# Side-chain swaps in a nanobody against an EthD domain-containing protein

The target was an EthD domain-containing protein from Mycosphaerellales.

Target sequence: MASSSSEGAYVTVSYPRTSTLEFNTDYYVNNHLAIVDKHWRQFGLKGWTVVHFPEGDASGQHTQAILHFDNVQQFEKAMAANIPEVMEDLKNYSNELPVRWYGKVLGRSG

Starting nanobody, numbered sequentially rather than by an antibody scheme: QLQLQESGPGLVKPSETLSLTCTVSGGSVSSVAYYWGWIRQPPGKGLEWIGHITYNGRAWYNPSLENRVTISVDTSKNQFSLKLSSVTAADTAVYYCARDWGAHIPDGSVLVDYRGQGTLVTVSS

The two are predicted to dock like this:
Amino acid sequence: MASSSSEGAYVTVSYPRTSTLEFNTDYYVNNHLAIVDKHWRQFGLKGWTVVHFPEGDASGQHTQAILHFDNVQQFEKAMAANIPEVMEDLKNYSNELPVRWYGKVLGRSG
Amino acid sequence: QLQLQESGPGLVKPSETLSLTCTVSGGSVSSVAYYWGWIRQPPGKGLEWIGHITYNGRAWYNPSLENRVTISVDTSKNQFSLKLSSVTAADTAVYYCARDWGAHIPDGSVLVDYRGQGTLVTVSS
Repeated sequence: MASSSSEGAYVTVSYPRTSTLEFNTDYYVNNHLAIVDKHWRQFGLKGWTVVHFPEGDASGQHTQAILHFDNVQQFEKAMAANIPEVMEDLKNYSNELPVRWYGKVLGRSG
Repeated sequence: QLQLQESGPGLVKPSETLSLTCTVSGGSVSSVAYYWGWIRQPPGKGLEWIGHITYNGRAWYNPSLENRVTISVDTSKNQFSLKLSSVTAADTAVYYCARDWGAHIPDGSVLVDYRGQGTLVTVSS
């Protein structure tokens, strides 16, 4: 049964692989995501997964995080809170801004 | 407090280029957390996202407009701009500059953080 309301929302956070990209993957996974967990748990953040894309990958991406929230409105509230510790931490791991895509989960296996 | 102010001609002739500038105060276009963009609302219609840009020049545009639109950023003046070429009467709208987080909604728009008051641009021969 594909019940989207109980499965929440997924947010994809994508960092492009450019010729000048400087991205600290260890800091991102071990430090930045810990900051995100700390500050966004109150907005229904339930978990995350980080994927690395190898050099030469056709997608043009370097790193992608997938965040799981209780619903899209909670993610929107997390962004609107504009928490400096979360938002400004970017400078500590990336010289590129992410693009985010998000939506309601319509179904999930597992 | 952040403020976004649109400026530019309110009347543009068909086939010419619509050109608007957004002046940012109470914040910086160089902020690493944000995108700076444009949306419009034709008379009696809904909002249409035009596109946005980061401080280092990476831009995304609405596919329906991408052949005619350029967004630019001038960090030294704390401004960003819109150029929409080859305009027709269909481009008459209230144009708003906006700040967003690069978070794309499935309907083709973006989650907007702050929006200017808007400026009417009429395309008329």

Every structure and every effect on binding described here was predicted by computer, and none was measured.

## Trial 1: Serine in place of Ala33

Ala33, in the nanobody's CDR1, rested against Met87 on a target helix. Serine there was predicted to be tolerated, and the starting design remained the baseline. Ser33 hydrogen-bonded to the backbone of Met87, apparently trading a small nonpolar contact for a polar one of similar worth.

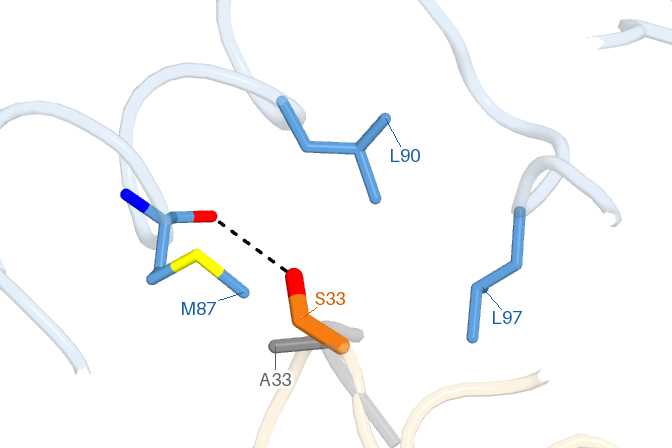
Serine (orange) in place of Ala33 (gray), with target Met87, Leu90 and Leu97 in blue. The close-ups each come from a single predicted structure, whose polar contacts are dashed; the description keeps to bonds found in a majority of the models.

## Trial 2: Proline in place of Ala103

In CDR3, Ala103 lay against Arg100 and Tyr102 of a target strand. Proline was predicted to be severely damaging and was dropped. The variant had no reliable placement on the target. Proline restricts the backbone, so it may have distorted the stretch where nanobody Gly102 and His104 formed backbone hydrogen bonds with that strand.

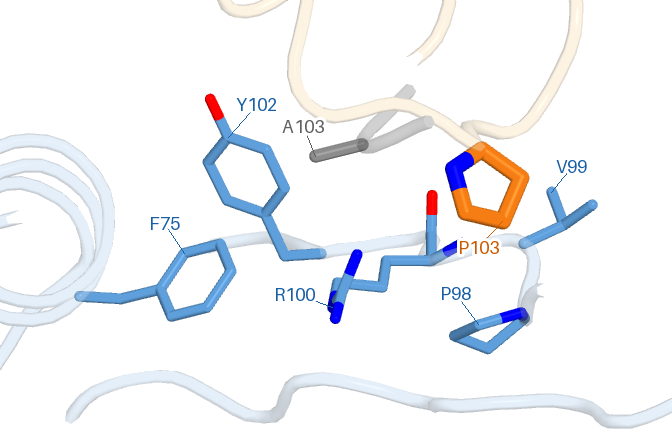
Proline in place of Ala103, laid onto the baseline's pose, with target Phe75, Arg100 and Tyr102.

## Trial 3: Leucine in place of Ile105

Ile105 of CDR3 leaned on the target's Tyr102. With leucine the modelled interface improved, and this variant became the baseline. Leu105 touched the same tyrosine. Moving the side chain's branch farther from the backbone may have allowed a better fit against the aromatic ring.

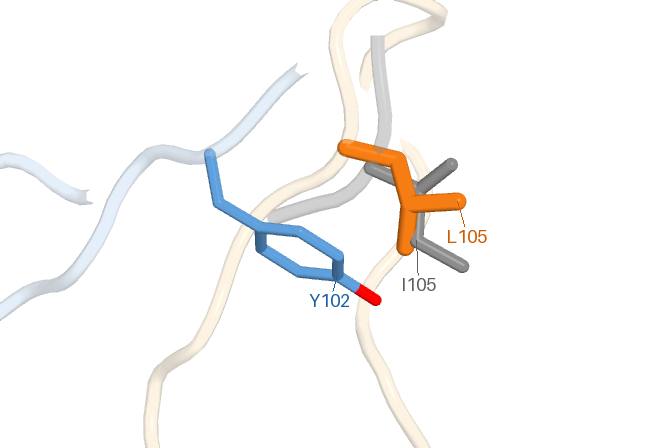
Leucine in place of Ile105, beside target Tyr102.

## Trial 4: Phenylalanine in place of Ala103

In the new baseline, Ala103 touched target Phe75 as well as Arg100 and Tyr102. Phenylalanine was predicted to destabilize the complex greatly, so alanine stayed. No trustworthy binding arrangement emerged, perhaps because the ring could not be accommodated where a methyl group had sat.

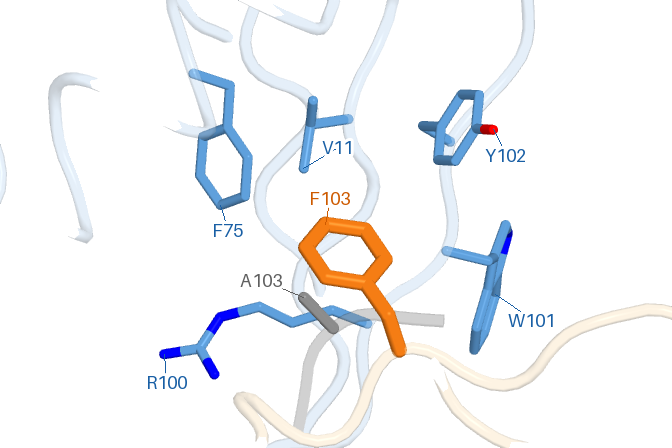
Phenylalanine in place of Ala103, among target Val11, Phe75, Arg100, Trp101 and Tyr102.

## Trial 5: Tryptophan in place of Ala103

The same alanine, set among target Phe75, Arg100 and Tyr102, was next swapped for tryptophan. The modelled interaction got weaker, and the baseline stood.

Trp103 kept those partners and reached target Met79, but the nanobody shifted. Its Gly102 lost the backbone bond to target Arg100, its His104 left the target's Trp101, and its own Trp101 moved from target Ala80 to Asn82. Making room for bulk seems to have cost the neighbors their fit, though size alone cannot explain why tryptophan did less harm than phenylalanine.

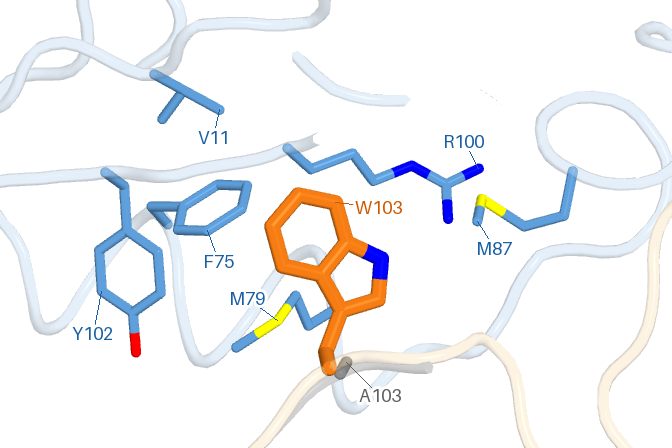
Tryptophan in place of Ala103, with the old nanobody laid onto the new pose, near target Phe75, Met79, Arg100 and Tyr102.

## Trial 6: Phenylalanine in place of Tyr55

Tyr55, in CDR2, sat against Leu97 in a target loop. Removing its hydroxyl left the modelled interface essentially unchanged, and tyrosine was retained. Phe55 made the same contact, suggesting that the ring did the work here.

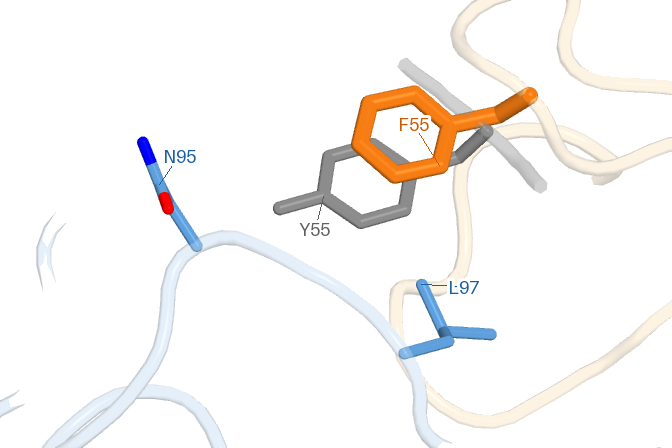
Phenylalanine in place of Tyr55, near target Asn95 and Leu97.

## Trial 7: Proline in place of Trp101

The nanobody's Trp101, in CDR3, covered the target's helical Met79 and Ala80, while its backbone hydrogen-bonded to target Arg100. Proline was predicted to diminish binding and was not kept.

Pro101 held on to Met79 and Arg100 but missed Ala80. Nanobody His104 lost its backbone bond with target Tyr102, and Leu111 parted from target Glu76, although Tyr34 gained contact with target Met87. A smaller, more constrained residue probably covered less of the helix and unsettled the rest of the loop.

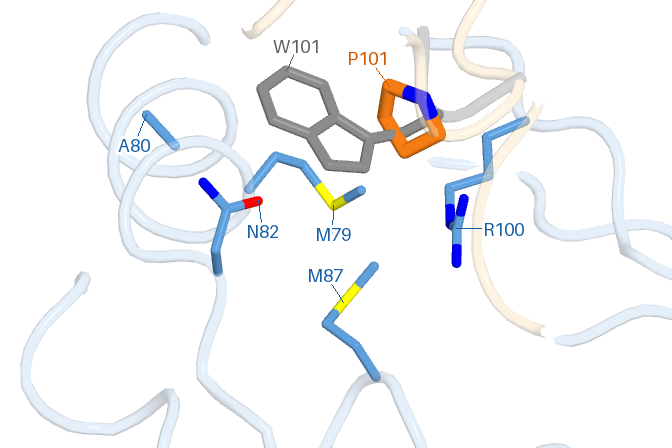
Proline in place of nanobody Trp101, with target Met79, Ala80, Asn82, Met87 and Arg100.

## Trial 8: Leucine in place of His104

His104 of CDR3 paired its backbone with those of target Arg100 and Tyr102 and lay against the target's Trp101. With leucine the modelled interface deteriorated, leaving the baseline as it was.

Leu104 touched target Val99 instead of Trp101 and kept only the Arg100 bond. Nanobody Ala103 also lost target Tyr102, and Thr54 lost target Leu97, while the nanobody's Trp101 picked up target Asn82. A flat ring may be what holds this segment aligned with the strand.

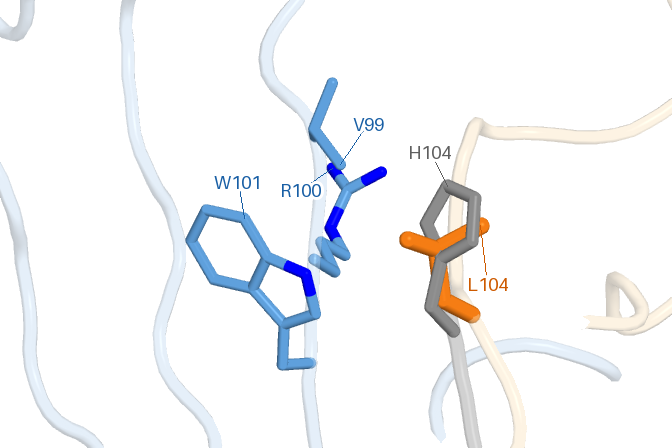
Leucine in place of His104, beside target Val99, Arg100 and Trp101.

## Trial 9: Isoleucine in place of Leu111

Leu111, later in CDR3, bridged the target's helical Glu76 and Met79 and the strand residue Tyr102. Isoleucine was predicted to be highly damaging and was discarded. The nanobody could no longer be positioned with confidence. Branching next to the backbone may have spoiled a close fit, since these isomers differ in shape but little in hydrophobicity.

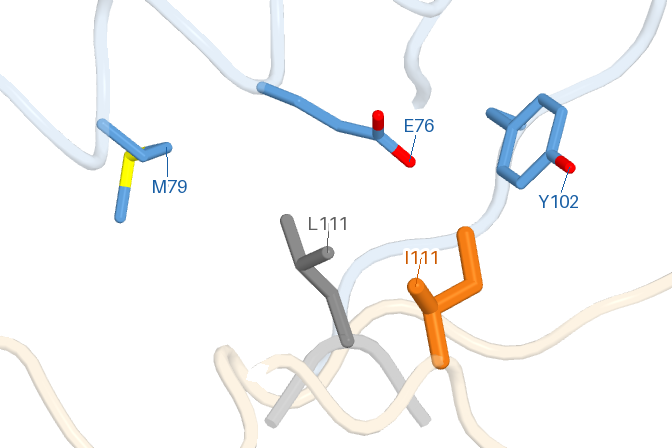
Isoleucine in place of Leu111, with target Glu76, Met79 and Tyr102.

## Trial 10: Glutamate in place of Arg99

Arg99, at the base of CDR3, only grazed the target's Asn82. Glutamate was predicted to diminish binding sharply, so arginine remained. The resulting complex was too uncertain to interpret. So slight a contact hardly explains the loss, and the arginine may instead have supported the shape of CDR3.

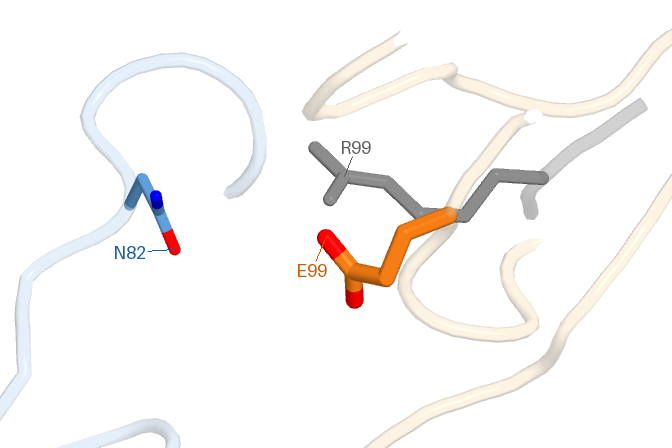
Glutamate in place of Arg99, near target Asn82.

## Trial 11: Arginine in place of Asn56

Asn56, in CDR2, hydrogen-bonded to the backbone of Asn95 in a target loop. With arginine the modelled interaction got much stronger, and the swap joined Leu105 in the baseline.

Arg56 itself merely brushed Asn95. The new contacts appeared at target Asn82, which now lay against nanobody Tyr34 and formed hydrogen bonds with nanobody Trp101 and Asp113. A positive charge may suit the neighborhood of target Glu96, but the contacts do not show how this swap tightened the hold on Asn82.

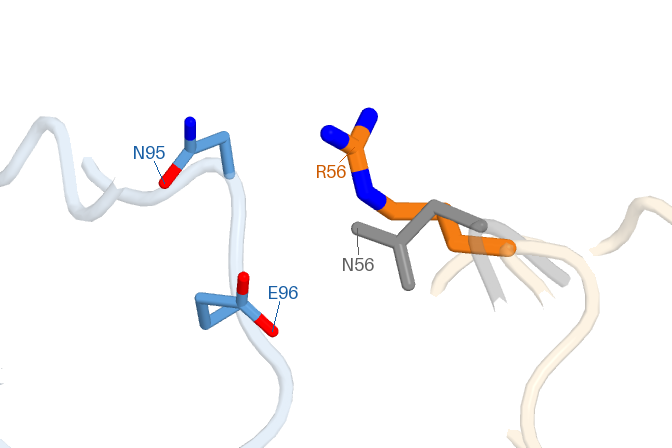
Arginine in place of Asn56, near target Asn95 and Glu96.

## Trial 12: Tryptophan in place of Val32

Val32 of CDR1 met Leu90 on a target helix. Tryptophan was predicted to destabilize the complex and was set aside. Trp32 spread over target Leu90, Lys91, Asn95 and Leu97, but the contacts just gained at Asn82 disappeared. The larger side chain seems to have won local coverage at the expense of more valuable interactions elsewhere.

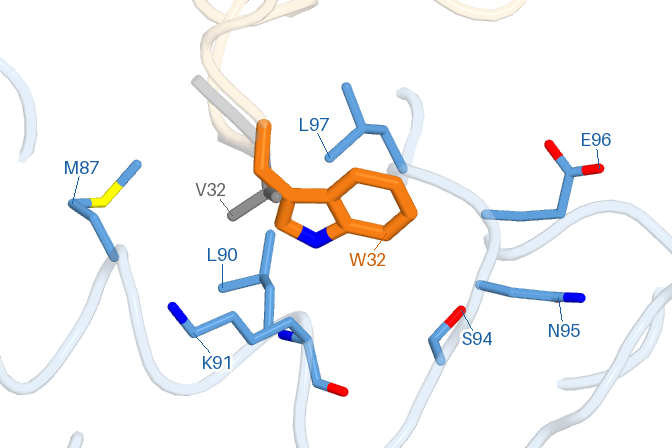
Tryptophan in place of Val32, with target Leu90, Lys91, Asn95 and Leu97.

## Trial 13: Methionine in place of Arg99

Nanobody Arg99, still in only glancing contact with target Asn82, was swapped for methionine, which is long but uncharged. The modelled interface deteriorated badly, and arginine again stayed.

Met99 made no consistent contact with the target. Nanobody Trp101 and Asp113 lost their hydrogen bonds to Asn82, while Arg58 newly touched target Pro16. Since removing and reversing the charge were both costly, arginine plausibly helped organize the loop around it.

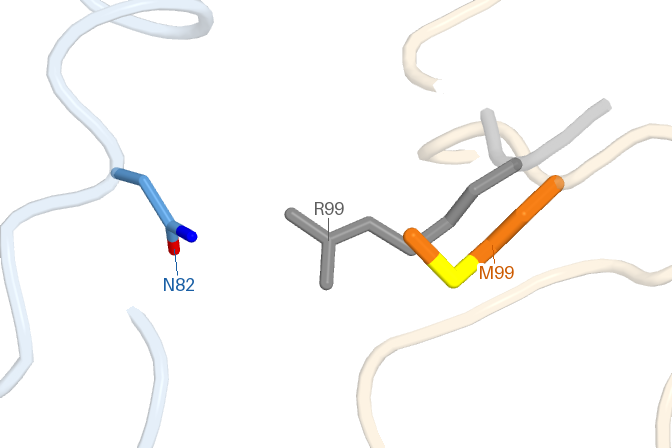
Methionine in place of Arg99, near target Asn82.

## Trial 14: Arginine in place of His104

Nanobody His104 still rested on the target's Trp101 and shared backbone bonds with its Arg100 and Tyr102. Arginine made the modelled interaction far weaker and was rejected.

Arg104 touched target Val99 and Trp101 but, like leucine, lost the Tyr102 bond. Nanobody Ala103 came away from Tyr102, Leu111 left target Glu76, and the nanobody's Trp101 lost its bond to target Asn82. Fresh contacts with target Met87, Lys91 and Leu97 did not compensate. The long, charged side chain probably pulled CDR3 out of line with the strand.

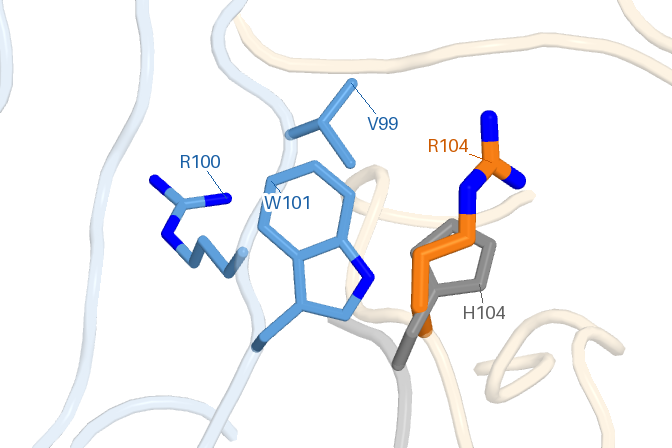
Arginine in place of His104, beside target Val99, Arg100 and Trp101.

## Trial 15: Phenylalanine in place of His104

The same histidine, lying along target Arg100, Trp101 and Tyr102, was then swapped for phenylalanine. This was predicted to boost binding, and Phe104 entered the baseline.

It contacted target Val99 as well as Trp101 while preserving the backbone bonds to Arg100 and Tyr102. Leucine and arginine had also reached Val99, so that contact alone was not enough. A flat, more hydrophobic ring likely added packing without disturbing the strand pairing.

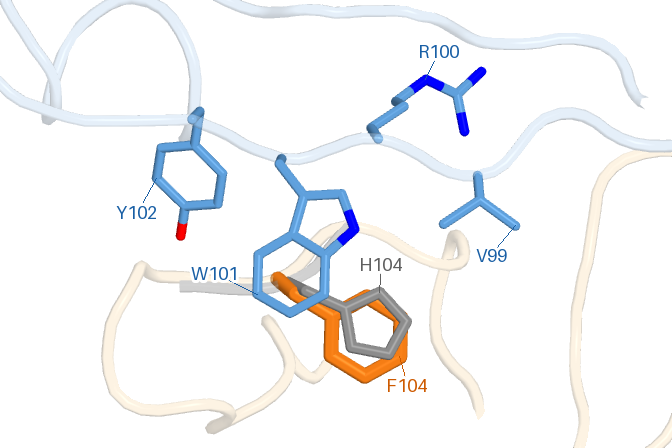
Phenylalanine in place of His104, along target Val99, Arg100, Trp101 and Tyr102.

## Trial 16: Histidine in place of Tyr34

Tyr34, in CDR1, hydrogen-bonded to target Asn82 and nestled against both it and Met87. Histidine was predicted to be damaging, so tyrosine was kept.

His34 only skimmed target Asn82 and Leu97. Nanobody Trp101 and Asp113 lost their bonds to Asn82, and that tryptophan exchanged target Ala80 for Met87. Histidine was probably too short to stand in for tyrosine in this polar network.

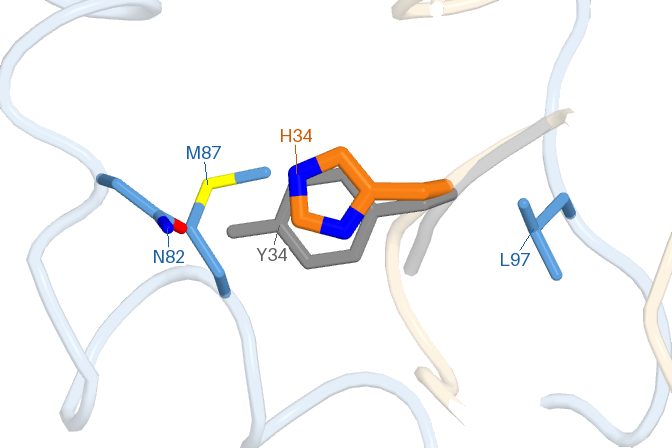
Histidine in place of Tyr34, with target Asn82, Met87 and Leu97.

## Trial 17: Phenylalanine in place of Trp101

The nanobody's Trp101 lay over target Met79 and Ala80, hydrogen-bonding to Asn82 and, through its backbone, to Arg100. Phenylalanine was predicted to be tolerated with no clear gain, and the baseline did not change.

Phe101 kept the backbone bond and touched target Met79, Ala80, Asn82 and Met87. Its broader packing may have offset the missing hydrogen bond to Asn82.

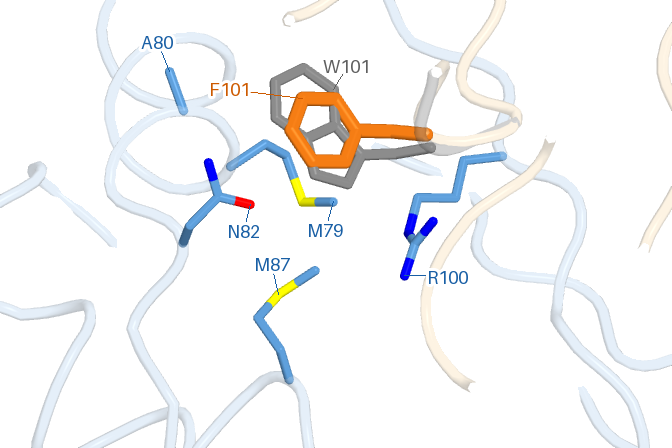
Phenylalanine in place of nanobody Trp101, with target Met79, Ala80, Asn82, Met87 and Arg100.

## The final design

The best design carried arginine in place of Asn56, phenylalanine in place of His104 and leucine in place of Ile105. Its modelled interaction was far stronger than that of the starting nanobody, and its interface was predicted with confidence.

Final sequence: QLQLQESGPGLVKPSETLSLTCTVSGGSVSSVAYYWGWIRQPPGKGLEWIGHITYRGRAWYNPSLENRVTISVDTSKNQFSLKLSSVTAADTAVYYCARDWGAFLPDGSVLVDYRGQGTLVTVSS

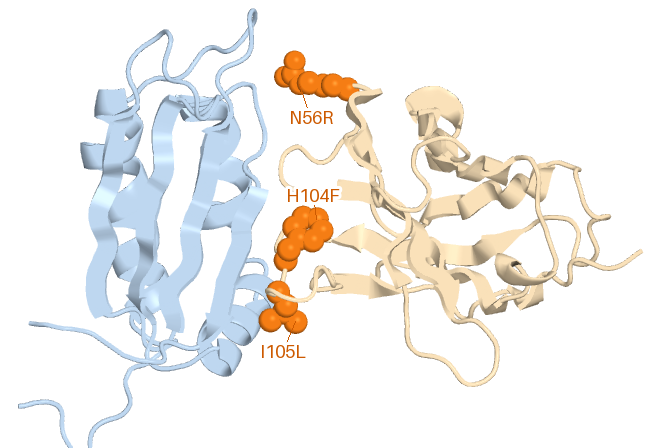
The final complex, with the target in pale blue, the nanobody in pale orange, and Arg56, Phe104 and Leu105 as orange spheres.

## What this target wants from a binder

The predictions favored a CDR3 whose backbone, at positions 101, 102 and 104, hydrogen-bonded to the target strand at Arg100 and Tyr102. Along this segment they preferred an aromatic residue at 101 to cover target Met79 and Ala80, a small alanine at 103, and phenylalanine at 104 against target Val99 and Trp101. Leucine was favored over isoleucine at both 105 and 111, where it met target Tyr102.

They also favored a polar network joining nanobody Tyr34, Trp101 and Asp113 to target Asn82. Arginine was preferred at 56 and 99, although neither made much direct contact. Completing the final interface, nanobody Tyr35 and Thr54 lay on target Leu97, and Arg58 formed a salt bridge with target Glu96, but these positions were not varied. Serine at 33 and phenylalanine at 55 were neutral alternatives.

The predictions disfavored proline at 101 or 103, bulky rings at 32 or 103, leucine or arginine at 104, histidine at 34, and loss of the arginine at 99. Extra contacts were not predicted to help when they came at the cost of the strand pairing or the Asn82 network as a whole.